Interviewer: The target is a DUF1905 domain-containing protein from Bacteroidota, possibly just one domain of it: MVSFIATLLQFDKQGEKTGWTYIEIPADIAGKIKPGNKKSFRVKGKLDNFSIKAVSVLPMGGGNFILAVNATMRKGIGKRKGAMVKVQLQEDKAEIKLNADLLACLQEDPDAQTHFNKLPKGHQQYFSKWIESAKTEPTKTNRLTKALVALGKGWGFSEMMRAAKKDKEGF

The starting binder is a nanobody, numbered sequentially along its chain: EVQLVESGGGLVQPGGSLRLSCVGSGRNFRPPNVGWYRQAPGQEPEFLARIIRDDITAYADSVKGRFTISRDLAKSTVYLQMDYLKPEDTAVYYCNAVDAESYDDAWGQGTQVTVSS

Predicted starting complex, target first:
Amino acid sequence: MVSFIATLLQFDKQGEKTGWTYIEIPADIAGKIKPGNKKSFRVKGKLDNFSIKAVSVLPMGGGNFILAVNATMRKGIGKRKGAMVKVQLQEDKAEIKLNADLLACLQEDPDAQTHFNKLPKGHQQYFSKWIESAKTEPTKTNRLTKALVALGKGWGFSEMMRAAKKDKEGF
Amino acid sequence: EVQLVESGGGLVQPGGSLRLSCVGSGRNFRPPNVGWYRQAPGQEPEFLARIIRDDITAYADSVKGRFTISRDLAKSTVYLQMDYLKPEDTAVYYCNAVDAESYDDAWGQGTQVTVSS
Repeated sequence: MVSFIATLLQFDKQGEKTGWTYIEIPADIAGKIKPGNKKSFRVKGKLDNFSIKAVSVLPMGGGNFILAVNATMRKGIGKRKGAMVKVQLQEDKAEIKLNADLLACLQEDPDAQTHFNKLPKGHQQYFSKWIESAKTEPTKTNRLTKALVALGKGWGFSEMMRAAKKDKEGF
Repeated sequence: EVQLVESGGGLVQPGGSLRLSCVGSGRNFRPPNVGWYRQAPGQEPEFLARIIRDDITAYADSVKGRFTISRDLAKSTVYLQMDYLKPEDTAVYYCNAVDAESYDDAWGQGTQVTVSS
């Protein structure tokens, strides 16, 4: 757990009223949290006394990162831009769970599994989230089947979705 | 669901230029943060550039001064202008958008950039 003091920052552009509140994580602090890392990662810990988990920190080059402070966090700490916040962070190593049925089926299909494992983690999550978002078991099973067929063809998620659109349009 | 589609990759000679595009699909596409990344064969993905707003951008040291990120919100598009390309820039280029409230992310399928003499 790494502790530091940060100022709540908010960008304000003339004519735009999007309330981006964030804190900067300087490279030396980020290096104490996750040494040698320059990619986005997840953190957990506290802002003042408000607990946070599974929060993405985003690279800004040179080993620097930002952490967006969302509305729930701002309400929890009761602070606005310009205020100082005590920050306590550590890497949140909790794995993002991929759909268990997808993983089980991939174990039975080595070509599809090999292709799936080569995909970036975010692309793997697209398939998993799509299957999990089904509201009925028949829809979930259909999406799982389509995912396995696409992965067996060496396709990514976008290729699969384009093919699904053509099938609906073509009837 | 939000999808991103990269385009503009191709084969180019060293010193050349390419402009990549990242188009968001879905009517609720509102990327507060967009980042460009690349992955060379056998390498981990590398962060390249990020745009939050037109005046809030960041670049990796490896591409600073050569790459420029920009956006056109009316077209739901983010661009990466790549100048003075080198063979080591050869990679699959991905865009990523992360929502600042939910931390949900969207990734594109990637576009190949090959810089060879």

Where does it sit?

Designer: Its CDR loops cover the target's strands around Ser56, Leu58 and Met60, plus loop residues Phe11 and Trp20. Its framework meets the target helix bearing His123 and Tyr126. All structures and binding changes here are computed, not measured in a lab.

Interviewer: The first trial pairs P31I and P32A in CDR1. Pro31 has no steady contact, while Pro32 rests on target Trp20. Is this bad news for predicted binding?

Designer: Yes, very bad news, and no reliable pose emerges. The prolines may hold the loop in shape, though neither substitution can be blamed individually.

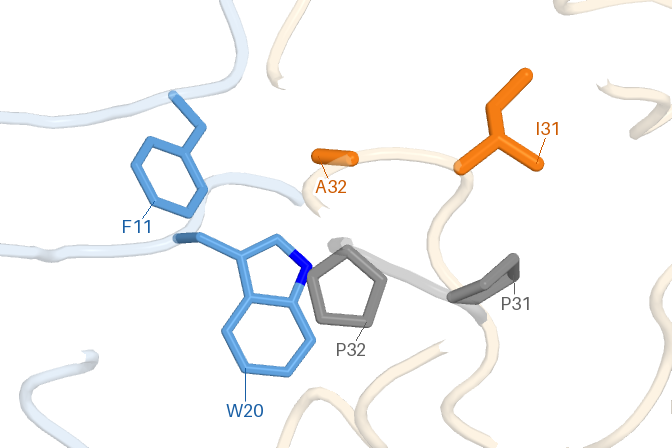
P31I and P32A near target Phe11 and Trp20, with old side chains gray, new ones orange and target residues blue. Dashes in these pictures mark polar contacts in a single prediction; a bond that most other predictions lack is treated as absent in the text.

Interviewer: In CDR2, Arg53 lies against target Phe11, and Tyr59 grazes target Met60 and Gly61. Is R53A with Y59V a predicted upgrade?

Designer: No, more of a sidegrade, so the parent sequence stays. Ala53 still reaches Phe11 and Val59 has no steady contact, suggesting neither large side chain is essential.

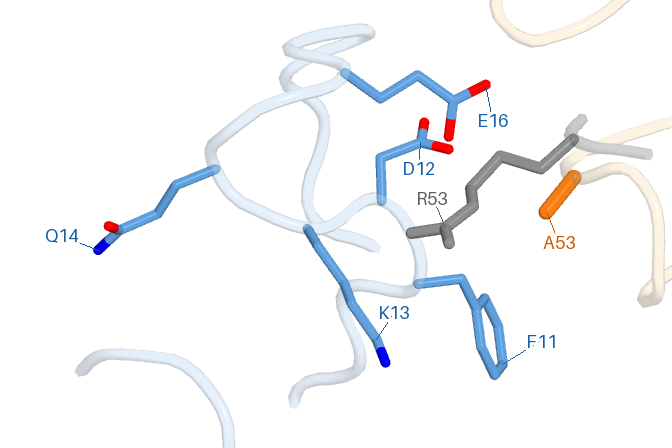
R53A beside target Phe11, Lys13 and Gln14.

Interviewer: How does R53G, replacing that same arginine on Phe11, fare against the parent sequence?

Designer: Better in the prediction, and it is carried forward. Gly53 only brushes Phe11 and some contacts elsewhere vanish, so contacts don't explain the gain. Perhaps glycine allows a backbone turn that arginine and alanine disfavor.

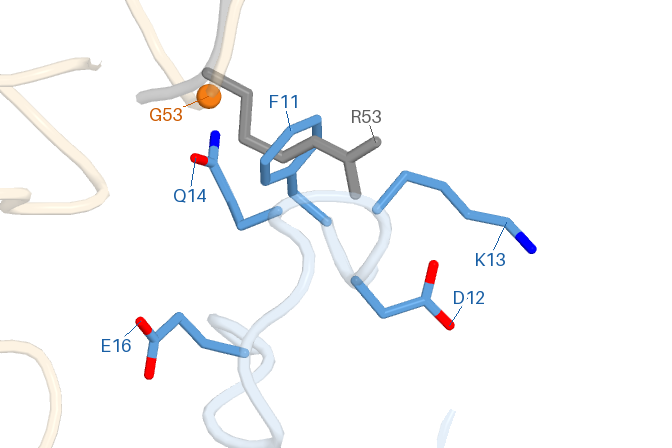
R53G beside target Phe11, Lys13 and Gln14.

Interviewer: Binder Asp54 skims target Phe11, Lys13 and Gln14. Is D54F bad news?

Designer: Yes, predicted binding is worse, so it is dropped. Phe54 leans on Lys13, but this exposed, polar edge may suit a small acid better than a hydrophobic ring.

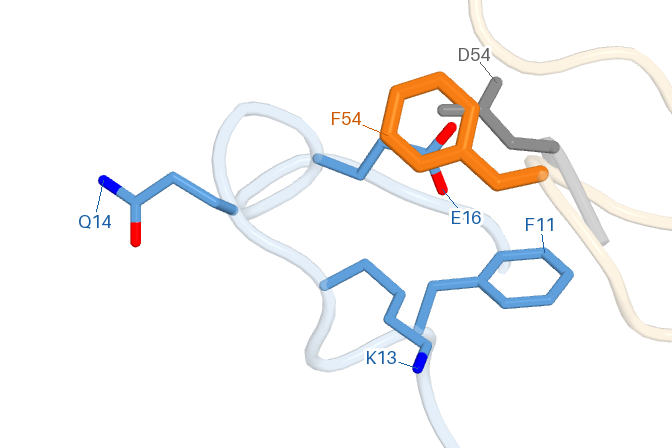
D54F near target Phe11, Lys13, Gln14 and Glu16.

Interviewer: Ala58 in CDR2 sits against target Met60. Is A58L an upgrade?

Designer: No, a large predicted downgrade, with no trustworthy pose. There is probably room for a methyl group here but not for leucine.

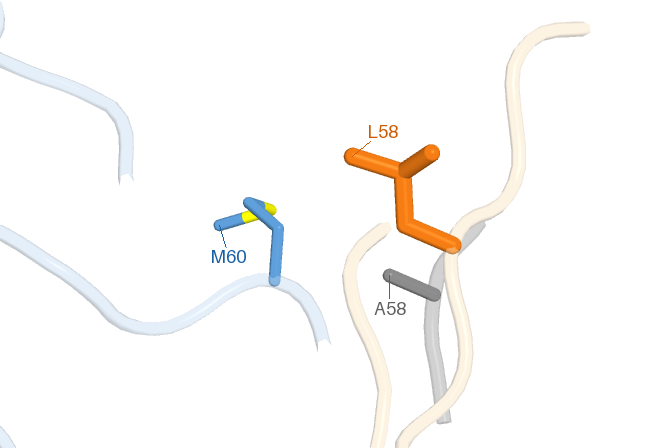
A58L next to target Met60.

Interviewer: Asn33 in CDR1 touches target Trp20, and Val98 in CDR3 now just grazes target Leu58. How does N33F with V98F fare?

Designer: It is predicted to fare better, and both join the parent sequence. Phe33 contacts target Tyr22, Leu58, Ile66 and Ala68, while Phe98 covers Ser56 and Leu58. The rings likely bury this largely hydrophobic sheet face, though their shares of the gain are unknown.

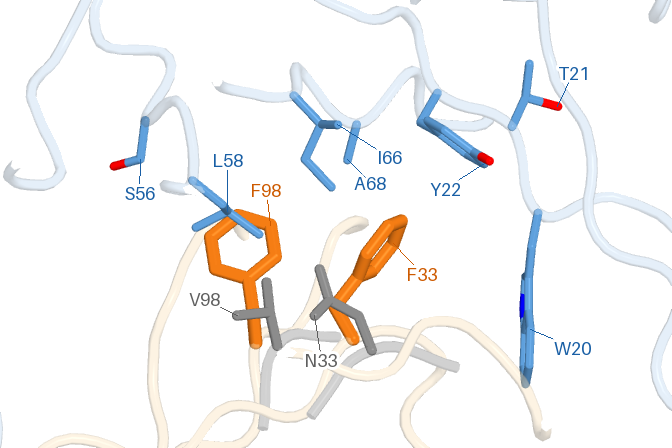
N33F and V98F over target Trp20, Tyr22, Ser56, Leu58, Ile66 and Ala68.

Interviewer: Ile56 in CDR2 currently rests on target Phe11. Is I56R bad news?

Designer: Neither good nor bad in the prediction, and it isn't kept. Arg56 hydrogen-bonds to target Tyr22 and forms a salt bridge with Glu24. That may merely offset losing the Phe11 contact and a salt bridge from binder Arg30 to target Glu16.

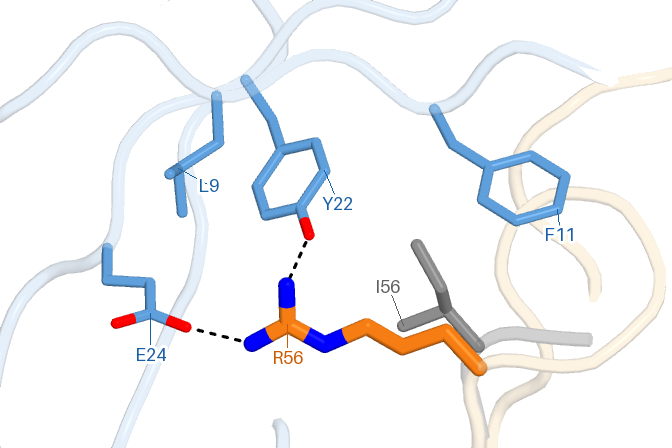
I56R among target Phe11, Tyr22 and Glu24.

Interviewer: Arg50 in CDR2 lies across target Leu58 and Met60 and hydrogen-bonds to the Pro59 backbone. Is R50S an upgrade when paired with Y59V, at the tyrosine skimming target Met60 and Gly61?

Designer: No, a steep predicted downgrade. Ser50 keeps the hydrogen bond but loses the packing, and binder Phe33 loses target Tyr22 and Ala68. Y59V seemed harmless in its earlier pairing, so I suspect the missing arginine.

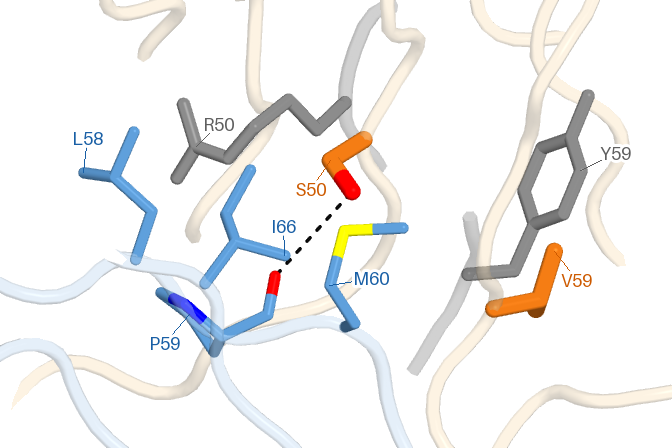
R50S and Y59V, with target Leu58, Pro59, Met60 and Ile66.

Interviewer: How does Y59F fare, removing the hydroxyl from that lightly touching tyrosine?

Designer: About equally in the model, so Tyr59 stays. Phe59 likewise only skims the target around Met60, so the hydroxyl seems unimportant.

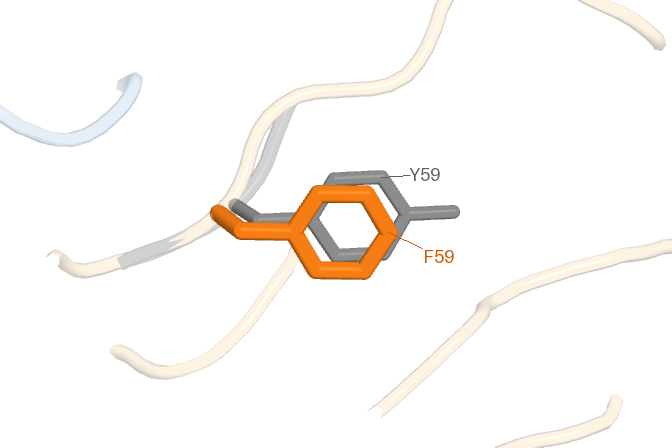
Y59F, with no target residue close enough to be drawn.

Interviewer: Next come I56K, at the isoleucine on target Phe11, and A100M in CDR3, where the alanine's backbone hydrogen-bonds to target Asn70. Bad news?

Designer: Neither good nor bad for predicted binding, and both are left behind. Lys56 meets target Tyr22 and pairs with Glu24, while Met100 lies against Trp20, Ala68 and Asn70. Losses elsewhere, including binder Phe98 on target Ser56, may cancel these gains.

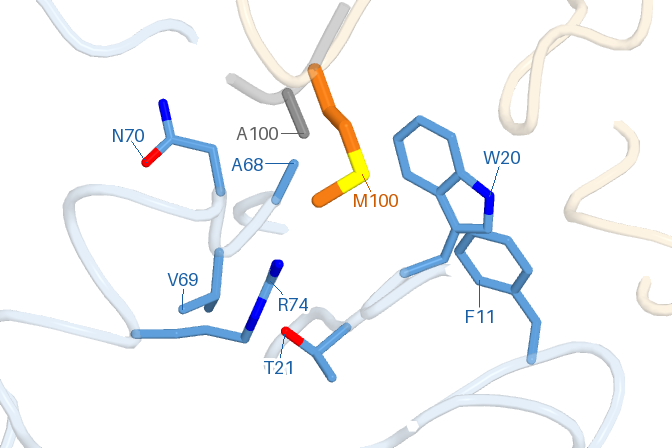
A100M near target Trp20, Ala68 and Asn70.

Interviewer: Asp104 in CDR3 forms a salt bridge with target Lys129. Is D104G an upgrade when combined with I56R, again replacing the Phe11 contact?

Designer: No, a predicted sidegrade, and the parent sequence stands. Arg56 again engages target Tyr22 and Glu24, and Gly104 makes no lasting contact. The Lys129 bridge looks dispensable, although a new one from binder Glu101 to target Arg74 may compensate.

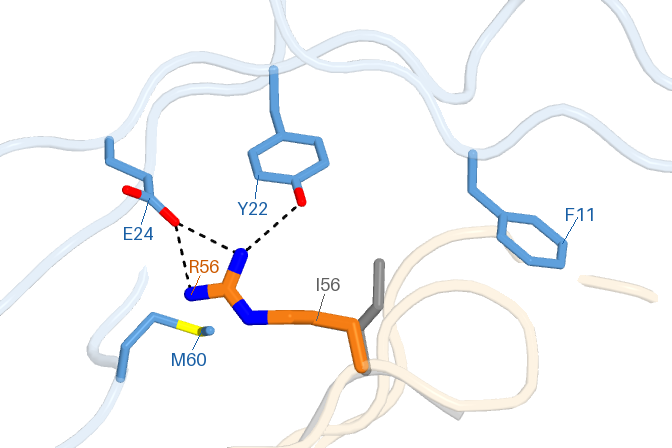
I56R with target Phe11, Tyr22, Glu24 and Met60.

Interviewer: Tyr103 in CDR3 contacts target Val55, Ser56, Ala68 and Met73, and hydrogen-bonds to the Ala68 backbone. How does Y103N fare?

Designer: Better, by prediction, and it enters the parent sequence. Asn103 hydrogen-bonds to the backbone of target Ala54 and Ser56, and to the Ser56 side chain. A compact amide probably matches this strand's exposed polar groups better than a bulky ring.

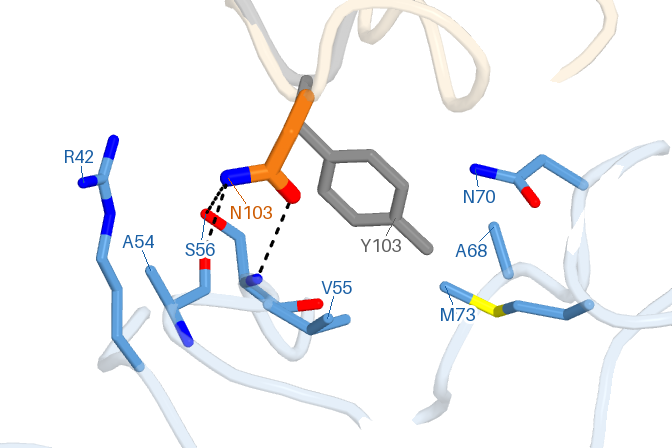
Y103N near target Ala54, Val55, Ser56, Ala68 and Met73.

Interviewer: Binder Phe98 covers target Ser56 and Leu58, and Asp104 pairs with target Lys129. Is F98V with D104E bad news?

Designer: Yes, predicted binding worsens, and neither is kept. Val98 holds only Leu58, Glu104 hardly reaches Lys129, and binder Asn103 loses its bond to the Ser56 side chain. Since glycine seemed tolerated at position 104, the lost ring is the likelier cause, but this trial doesn't isolate it.

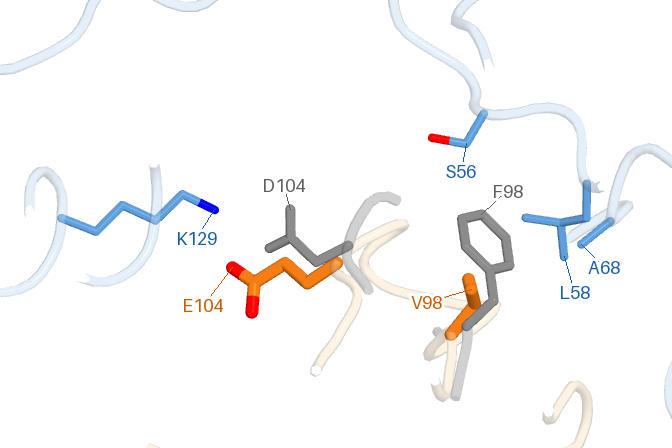
F98V and D104E with target Ser56, Leu58, Ala68 and Lys129.

Interviewer: Asp105 in CDR3 makes glancing contact with target Tyr126. Is D105N an upgrade?

Designer: No, another predicted sidegrade, so Asp105 remains. Asn105 hydrogen-bonds to Tyr126 through its backbone, which needs no particular side chain, and the charge seems to matter little.

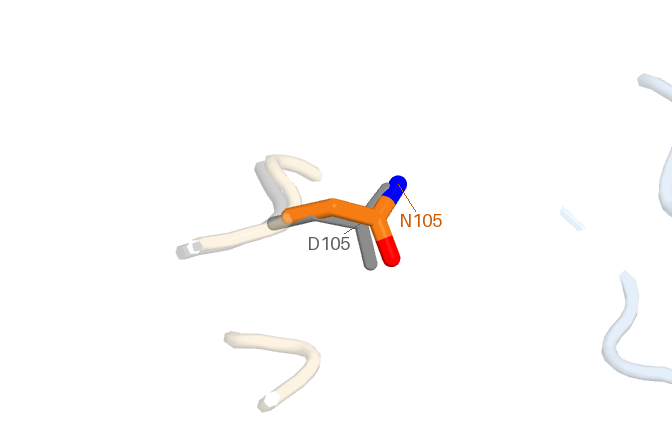
D105N, with no target residue near enough to be shown.

Interviewer: How does R50Y fare, replacing the arginine that spans target Leu58, Pro59 and Met60?

Designer: Far worse in the prediction, and it is discarded. Tyr50 touches Leu58 and Pro59 but loses Met60 and the hydrogen bond. Binder Phe47 also loses Met60, and Glu44 its salt bridge to target Lys39. Arginine apparently combines reach and hydrogen bonding in a way neither tyrosine nor serine matches.

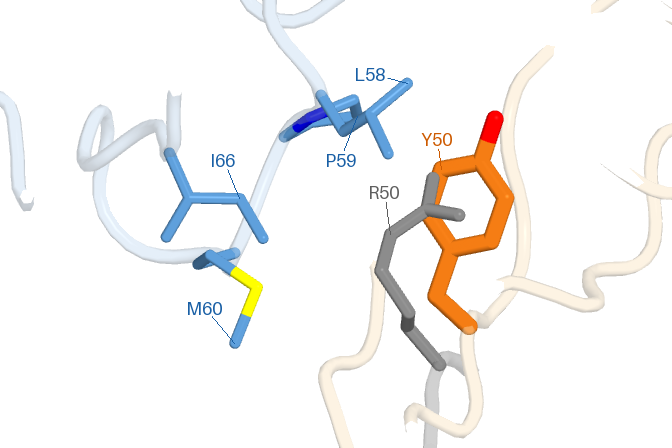
R50Y against target Leu58, Pro59, Met60 and Ile66.

Interviewer: Ile52 in CDR2 nestles against target Tyr22, Met60 and Ile66. Is I52W bad news?

Designer: Yes, it is predicted to bind worse. Trp52 keeps those partners and adds target Phe11, but binder Arg50 loses Met60 and Asn103 loses its bond to the Ser56 side chain. The larger ring may displace its neighbors.

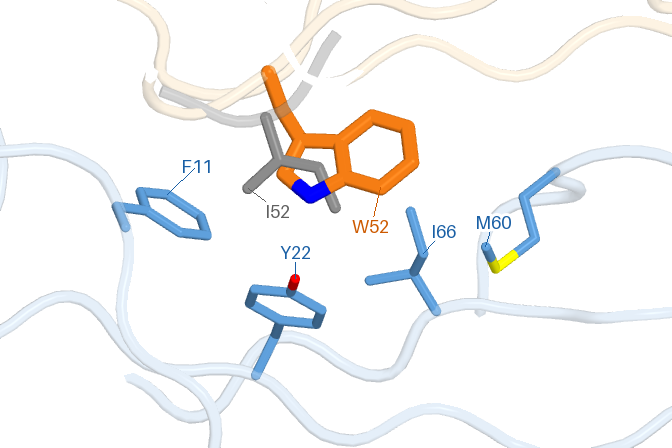
I52W among target Phe11, Tyr22, Met60 and Ile66.

Interviewer: Which design is best overall?

Designer: The one carrying N33F, R53G, V98F and Y103N. It has a confidently modelled interface and is predicted to bind far better than the start: EVQLVESGGGLVQPGGSLRLSCVGSGRNFRPPFVGWYRQAPGQEPEFLARIIGDDITAYADSVKGRFTISRDLAKSTVYLQMDYLKPEDTAVYYCNAFDAESNDDAWGQGTQVTVSS

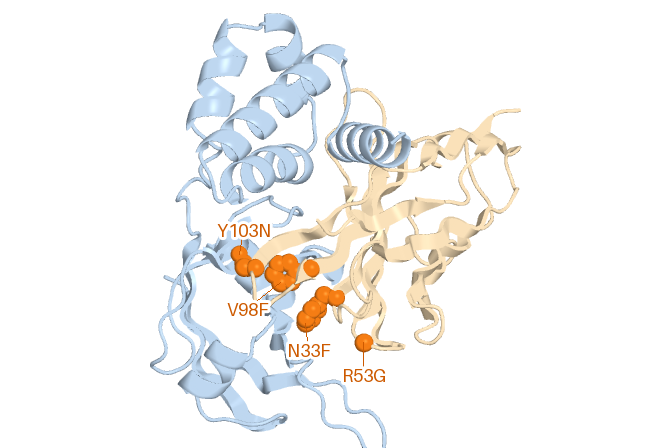
The final complex, with the target pale blue, the binder pale orange and side chains that differ from the start as orange spheres.

Interviewer: What does this target want from a binder?

Designer: The predictions favor hydrophobic cover for the target's sheet around Tyr22, Leu58, Met60 and Ile66, supplied by phenylalanines at binder positions 33 and 98, taken together, and isoleucine at 52. They favor arginine at 50 to span Leu58 and Met60, asparagine at 103 to hydrogen-bond along the Ser56 strand, and glycine at 53. Framework contacts persist, with Phe47 on target Pro59 and Met60 and Trp107 on the His123 helix, though neither position is varied.

The predictions argue against leucine at binder position 58, large rings at 50, 52 or 54, and replacing both CDR1 prolines together. A new salt bridge from position 56 brings no expected gain.